Interviewer: What surface does this binder cover?

Designer: A patch of strands, loops and a little helix on a DUF6705 domain-containing protein from Flavobacterium, where hydrophobic and charged side chains mingle. Every structure here is predicted, and every binding outcome is inferred from those predictions, with nothing measured.

Interviewer: The target sequence is: MKKIFILGFIILSTISCRAQTIVPVEKMGDYIDAGNGIPDNTYLKDVNNLLTKYVGTWKGNYQGKDYTLYISKTTSKYETITRDRLLIRYLITSSNGSVLENTQSIPDNSPYIISGSYFNKDLTSYALDFAGKNSQCGNLGTVFIRTKNAANTLMSLGFEPDRIMISEETCPGFKLAELTFPRNNSIMLTKQ

The starting design, a 63-residue helical minibinder, is: MFSKSERRNKLFRQIKEAIEELEKAKEKKKFSPELFLKAKRILNLLGNTAEAQEYRKRLKEII

Predicted structure:
């Protein structure tokens, strides 16, 4: 009786509620650059609304293509780490309305979702991971978004492709992929 | 029941497996964007420890 009670009490004591530490989500960059990683049971939360300002639908045009971005904020957990992050889905159409690329229906856990990672040091831009069509042939890298006015109705999107080694096996004819987002110039988008 | 060392060990096992798989693919002149992004994301959670820096270096050599 007492032995069973003591064992049950010990097990229950070790399963106690974990305390969660709330940290502003913009601290993610500090953890990446230095320190011992993100502590267990940390919630990197958008307490200062630095992510929320991007949420919505954004439209822009660049070199004859119409870009529609669908930006949402989600809270995700990986092991003991919880964090707020942006997800971006997109629709790209040609000037005649033909659909060039469309990720509107991919799930949040798709490897091809554009998924937020960190803010830059002055907190003016947000970096997201991108893998797109033919990503093994160079359509892979980092998307950077930044609001451009006090009303948060204008946004720029930049893209920095990863420098990957291509081979005939991965990229027949050594042909680099057409980039989903331009590497040399930002796309300007207006919030709808 | 959670232990900080158990969780860190799990994350380090996951990054080790991902990096090794990426390295094996590279030997065959192949590349998995999905696995590459998974590795980047795990490394961001591990921060900039000495062990994590070694995996960051190995990941950089994949591309």
């Amino acid at each position: 009786m007492k032995k069973i009670f003591i064992l049950g009490f010990i097990i229950l004591s070790t399963i106690s509620c974990r305390a969660q530490t709330i940290v502003p989500v913009e601290k993610m960059g500090d953890y990446i650059d230095a320190g011992n990683g993100i502590p267990d049971n940390t919630y990197l939360k958008d307490v200062n609304n630095l992510l929320t300002k991007y949420v919505g639908t954004w439209k822009g045009n660049y070199q004859g293509k119409d870009y529609t971005l669908y930006i949402s904020k989600t809270t995700s957990k990986y092991e003991t780490i919880t964090r707020d992050r942006l997800l971006i889905r997109y629709l790209i159409t040609s000037s005649n309305g033909s659909v060039l690329e469309n990720t509107q229906s991919i799930p949040d856990n798709s490897p091809y979702i554009i998924s937020g990672s960190y803010f830059n040091k002055d907190l003016t831009s947000y970096a997201l991971d991108f893998a797109g069509k033919n990503s093994q042939c160079g359509n892979l890298g980092t998307v950077f978004i930044r609001t451009k006015n006090a009303a948060n109705t204008l946004m720029s999107l930049g893209f920095e492709p990863d420098r990957i080694m291509i081979s005939e096996e991965t990229c027949p004819g050594f042909k680099l992929a057409e980039l989903t987002f331009p590497r040399n110039n930002s796309i300007m988008l207006t919030k709808q | 029941m959670f232990s900080k060392s158990e969780r860190r060990n799990k994350l380090f096992r996951q990054i080790k497996e991902a990096i090794e798989e990426l390295e094996k693919a590279k030997e065959k002149k192949k590349f998995s964007p999905e696995l590459f992004l998974k590795a980047k994301r795990i490394l961001n959670l591990l921060g900039n420890t000495a062990e994590a820096q070694e995996y960051r270096k190995r990941l950089k050599e994949i591309i």

Each variant is compared with the template, the best design so far, and swaps always name binder residues. How does K4M/K29Y/R56E affect the bound state?

Designer: Loop residue K4 grazes target D40, and R56 in helix 3 grazes target I32. Loop residue K29 rests against target S167 and E169, with a backbone hydrogen bond to S167. The bound state is predicted to be greatly destabilised. No reliable pose emerges, and the three effects cannot be separated.

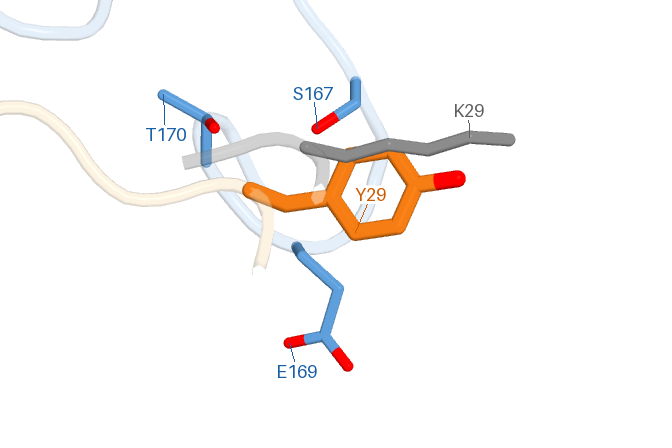
K29Y beside target S167, E169 and T170, with the old side chain grey, the new one orange and target residues blue. Only one of the repeated predictions is pictured each time, with dashes for its possible hydrogen bonds; the discussion ignores those that don't recur across predictions.

Interviewer: Verdict on Q14L?

Designer: Q14, in helix 1, hydrogen-bonds to target Y78 and E79. The swap is predicted to be detrimental. Leucine only brushes those residues, and its inability to form side-chain hydrogen bonds probably explains the loss.

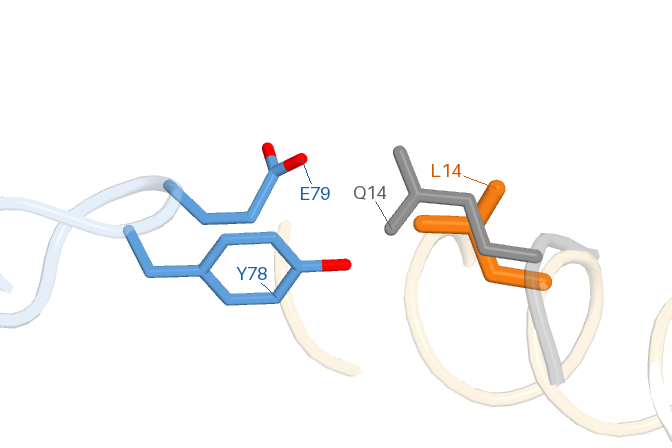
Q14L beside target Y78 and E79.

Interviewer: Evaluate S3I/L37T: better binder, worse binder, or equivalent?

Designer: Loop residue S3 skims target D40, while L37 in helix 2 lies against target D129 and L140. A far worse binder is predicted, with no convincing placement. Small, polar threonine may cover that surface poorly, though S3I could also contribute.

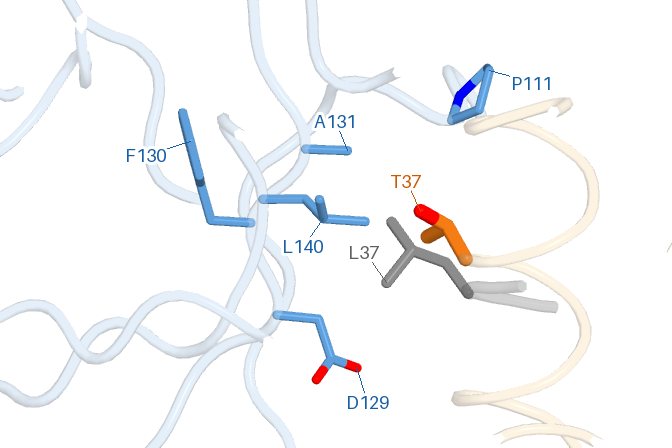
L37T near target D129, A131 and L140.

Interviewer: How would you characterise the impact of R56Q on the bound state?

Designer: R56 has only that glancing contact with target I32. The modelled bound state is greatly destabilised, leaving no trustworthy pose. The contacts don't explain this. Perhaps arginine supports the binder's fold or charge balance, which could also bear on the variant containing R56E.

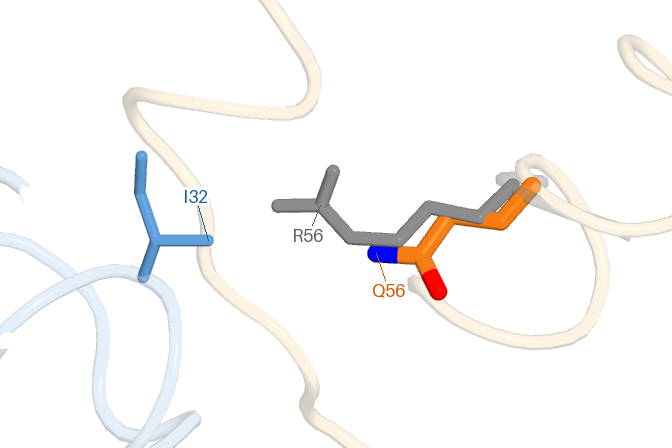
R56Q beside target I32.

Interviewer: Verdict on K10R/K29G/L45F?

Designer: K10 in helix 1 forms a salt bridge with target E79, and K29 meets target S167 and E169. L45 in helix 2 sits against target Y78 and I81, sharing a backbone hydrogen bond with target I38. The prediction is beneficial, and this becomes the template.

R10 keeps the salt bridge, and G29 and F45 keep their backbone bonds. F45 now nestles among target M28, I38, Y78, I81 and R83. The larger ring plausibly fills this mostly hydrophobic pocket better, though the gain belongs to the swaps together.

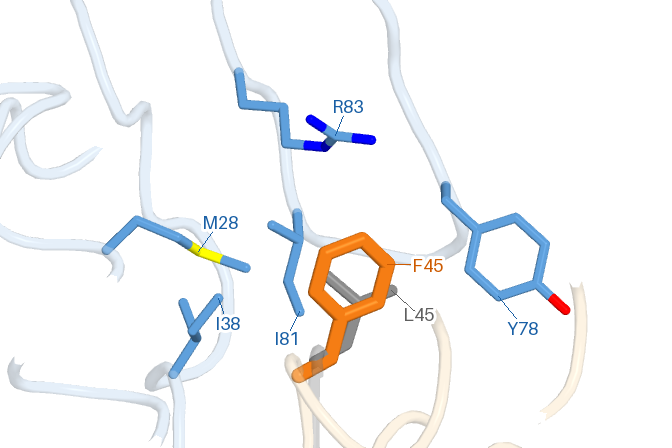
L45F among target M28, I38, Y78, I81 and R83.

Interviewer: Is R10M/K28P/N48L better, worse, or equivalent?

Designer: R10 pairs with target E79, and K28, ending helix 1, grazes target E169. Loop residue N48 leans on target D33 and bonds backbone to backbone with target A34. Predicted binding is far worse, without a dependable pose. Methionine cannot form the salt bridge, proline may disturb the helix, and leucine puts a nonpolar group beside an acid. Any of these could matter.

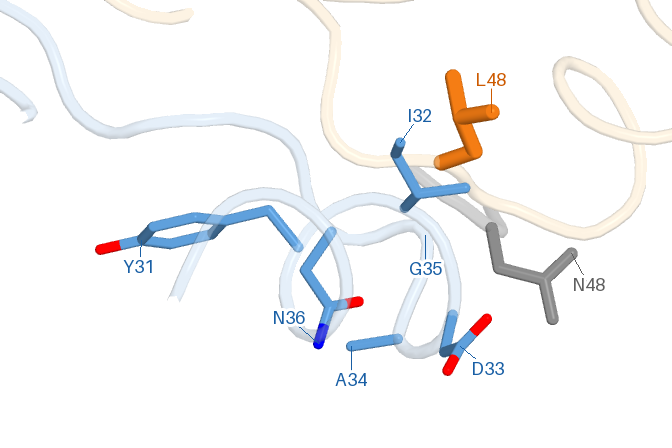
N48L near target D33, A34 and their neighbours.

Interviewer: What does R10K/F31E do to the bound state?

Designer: R10 holds target E79, and loop residue F31 covers target L140 and I164. The computed bound state is severely destabilised, and no pose is credible. Lysine already served at position 10 in the starting design, so suspicion falls on F31E, which would put charge against hydrophobic side chains.

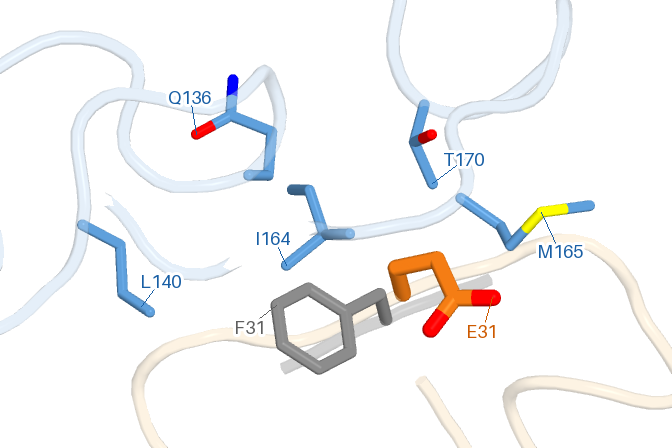
F31E, with the variant laid onto the earlier design's pose, near target Q136, L140 and I164.

Interviewer: Verdict on N48K?

Designer: N48 touches target D33 and has its backbone bond to target A34. The prediction is neutral, so the template stays. Lysine keeps both contacts and adds a salt bridge to D33. Such pairs often gain little, because water already stabilises the separate charges.

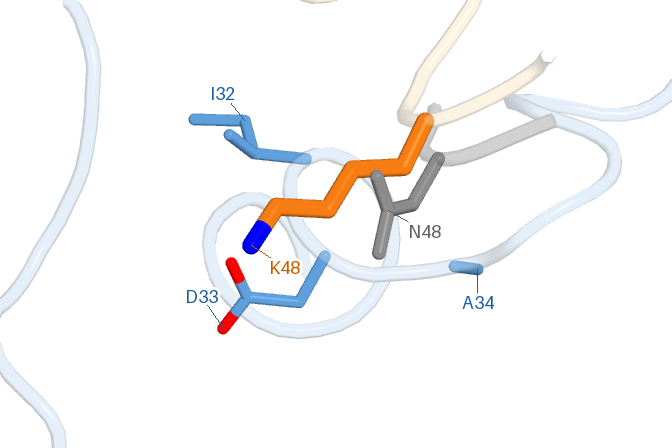
N48K beside target I32, D33 and A34.

Interviewer: Evaluate P33Y: better, worse, or equivalent?

Designer: P33, early in helix 2, rests on target S135 and Q136. A much worse binder is expected. The variant cannot be placed reliably, perhaps because tyrosine is too bulky here.

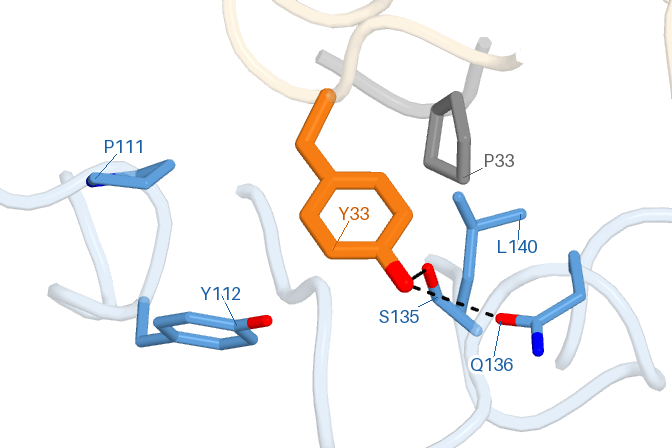
P33Y near target Y112, S135 and Q136.

Interviewer: How does R7A affect the bound state?

Designer: R7 in helix 1 lies against target D40 and T80. The bound state is predicted to be stabilised, and A7 joins the template. Alanine hardly reaches either residue, so the contacts offer no clear explanation. Confining a long, flexible arginine may cost more than it returns.

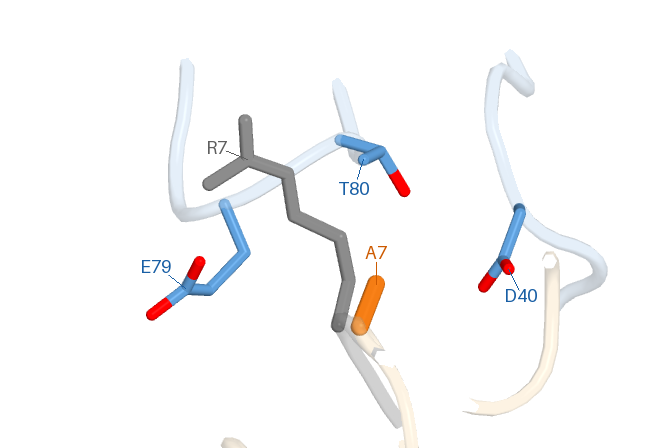
R7A beside target D40, E79 and T80.

Interviewer: Verdict on L11M/R41E?

Designer: L11 in helix 1 contacts target Y78 and E79. R41 in helix 2 forms a salt bridge with target D129, but sits near the target's positive R83 and R85. The pair is predicted to be beneficial, and both swaps carry forward.

M11 keeps the same partners, while E41 pairs with target R83. Elsewhere, binder K40 loses a salt bridge to target D162. Relief of charge repulsion is a plausible reason for the gain, although methionine may contribute.

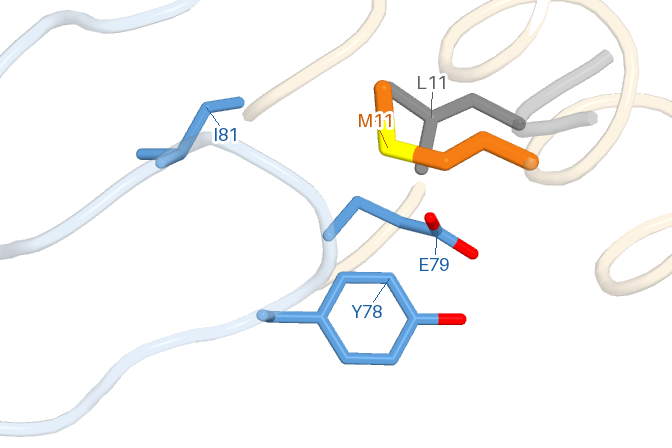
L11M beside target Y78, E79 and I81.

Interviewer: Does A18I/P33A/E34A make a better, worse, or equivalent binder?

Designer: A18 in helix 1 has no consistent target contact. In helix 2, P33 now rests on target Y112, and E34 on target P111. Predicted binding is equivalent, and the template stands.

I18 still has no steady partner, A33 skims target A131 and S135, and binder A34 keeps the P111 contact. Binder Q14 gains packing against target Y78, and K40 regains target D162. Binder F45 loses target I81, and I63 loses its backbone bond to target M165. These changes may offset one another.

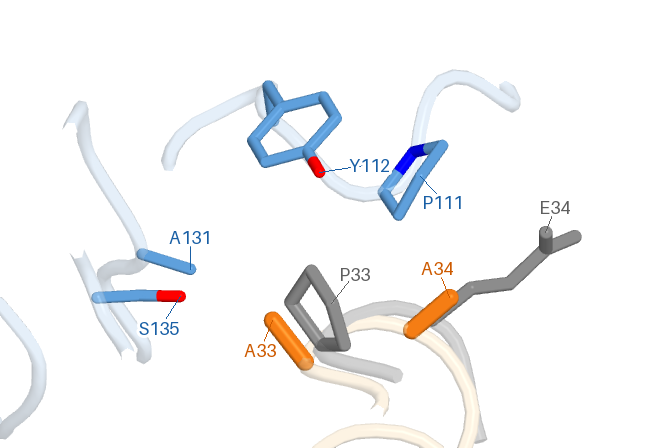
P33A/E34A near target P111, Y112, A131 and S135.

Interviewer: What is the impact of I63L on the bound state?

Designer: I63, the binder's C-terminal residue, lies against target L140, D162 and I164, with that backbone bond to M165. The modelled bound state is essentially unaltered, so I63 stays. Leucine preserves all these contacts, suggesting that either hydrophobic shape fits.

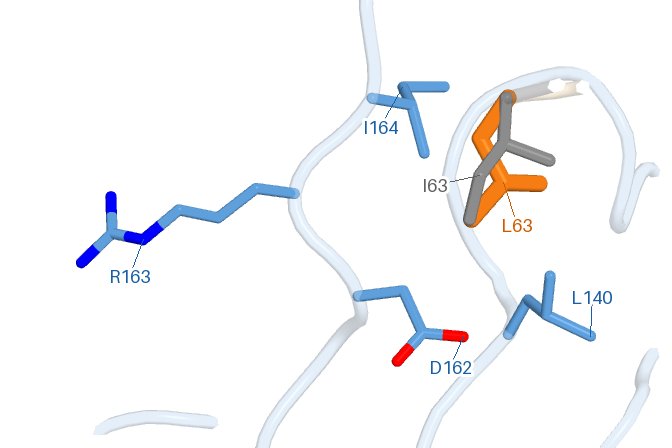
I63L beside target L140, D162, R163 and I164.

Interviewer: Verdict on F31M/F36Y/F45R?

Designer: F31 now covers target S135, Q136 and L140. F36 in helix 2 also meets L140, and F45 fills the pocket around target I38 and Y78. The prediction is strongly detrimental, with no reliable pose. Arginine in a hydrophobic pocket beside target R83 looks costly, but the other swaps may share the blame.

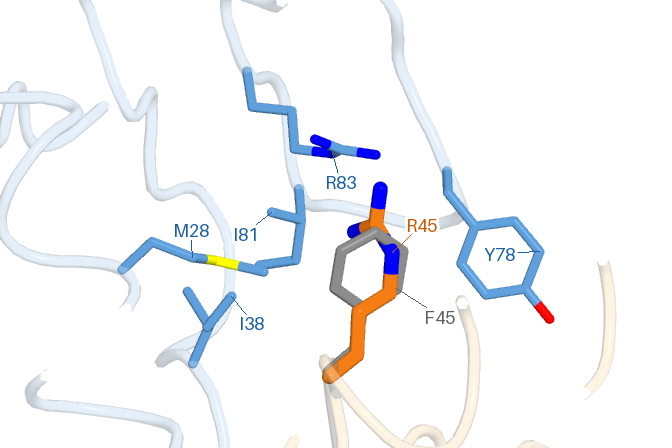
F45R among target M28, I38, Y78, I81 and R83.

Interviewer: Evaluate F36W/E41T/N48S: better, worse, or equivalent?

Designer: F36 touches target L140, E41 pairs with target R83, and N48 bonds to the backbone of target A34. An equivalent binder is predicted, so nothing carries forward.

W36 spreads across target D129, F130, A131 and L140, while T41 scarcely reaches R83. S48 keeps the backbone bond and adds a hydrogen bond to the backbone of target D33. Binder Q14, P33 and L37 gain packing against target Y78, P111 and S115 respectively, while I63 loses target I164. The gains may balance the lost salt bridge, or simply avoiding positive charge at position 41 may be what counts.

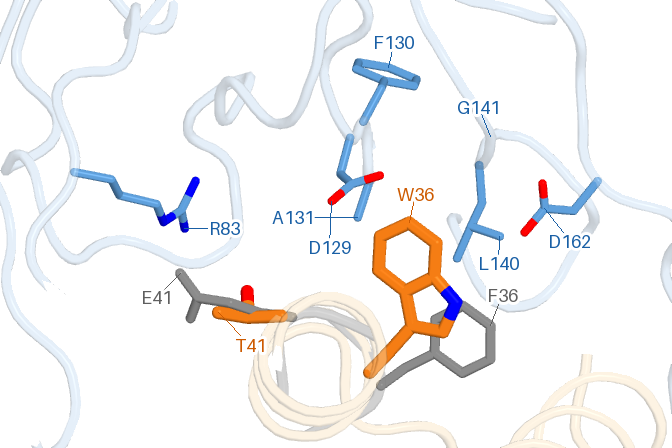
F36W/E41T near target R83, D129, F130, A131 and L140.

Interviewer: How does the bound state respond to R8I/F45V?

Designer: R8 in helix 1 hydrogen-bonds to the backbone of target N36, and F45 occupies its pocket. The bound state is predicted to be greatly destabilised, and the pose shifts. I8 merely grazes target I38, while V45 retains only target I81 and loses the backbone bond. Binder F31, P33 and I63 lose target S135, Y112 and L140 respectively. Valine probably underfills the pocket, though losing R8's hydrogen bond may matter too.

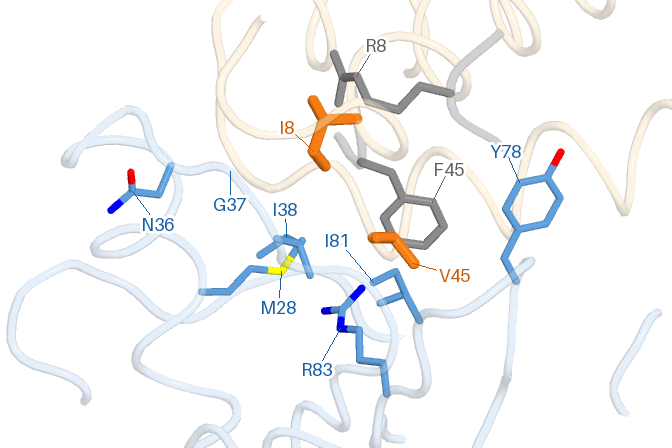
R8I/F45V near target M28, N36, I38, Y78, I81 and R83.

Interviewer: Verdict on P33A alone?

Designer: P33 rests on target Y112. The prediction is neutral, and proline stays. Alanine lightly brushes target A131 and S135. Together with P33Y, this suggests that small size matters more here than proline's ring.

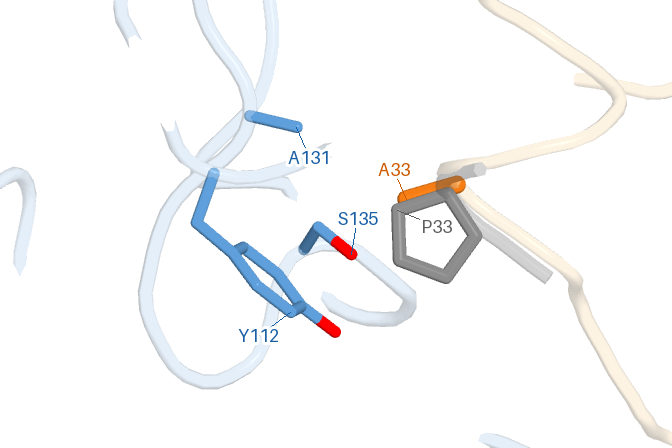
P33A beside target Y112, A131 and S135.

Interviewer: Which design is best overall?

Designer: The one carrying R7A/K10R/L11M/K29G/R41E/L45F. It is predicted to bind far better than the start, with a confidently modelled interface. Its sequence is: MFSKSEARNRMFRQIKEAIEELEKAKEKGKFSPELFLKAKEILNFLGNTAEAQEYRKRLKEII

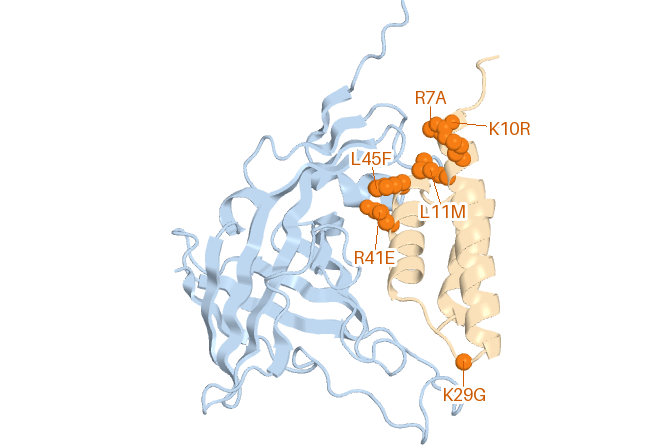
The whole final complex, with the target pale blue, the binder pale orange and side chains that differ from the start as orange spheres.

Interviewer: What does this target want from a binder?

Designer: The predictions favour two hydrophobic anchors, although much of the evidence comes from combined swaps. One is binder F45, in the pocket of target M28, I38, Y78, I81 and R83. The other is binder F31, F36, L37 and I63 around target L140 and A131, with room for tryptophan at 36 or leucine at 63.

Around these, they favour matched polar groups: binder Q14 hydrogen-bonding to target Y78 and E79, a positive residue at 10 facing E79, and an acidic or neutral residue at 41 near target R83. Small side chains suit binder positions 7 and 33, and R56 is best retained despite its slight contact.

They disfavour charged or undersized residues in the anchors, bulk at 33, and leucine at 14. An added salt bridge, as at 48, need not improve predicted binding.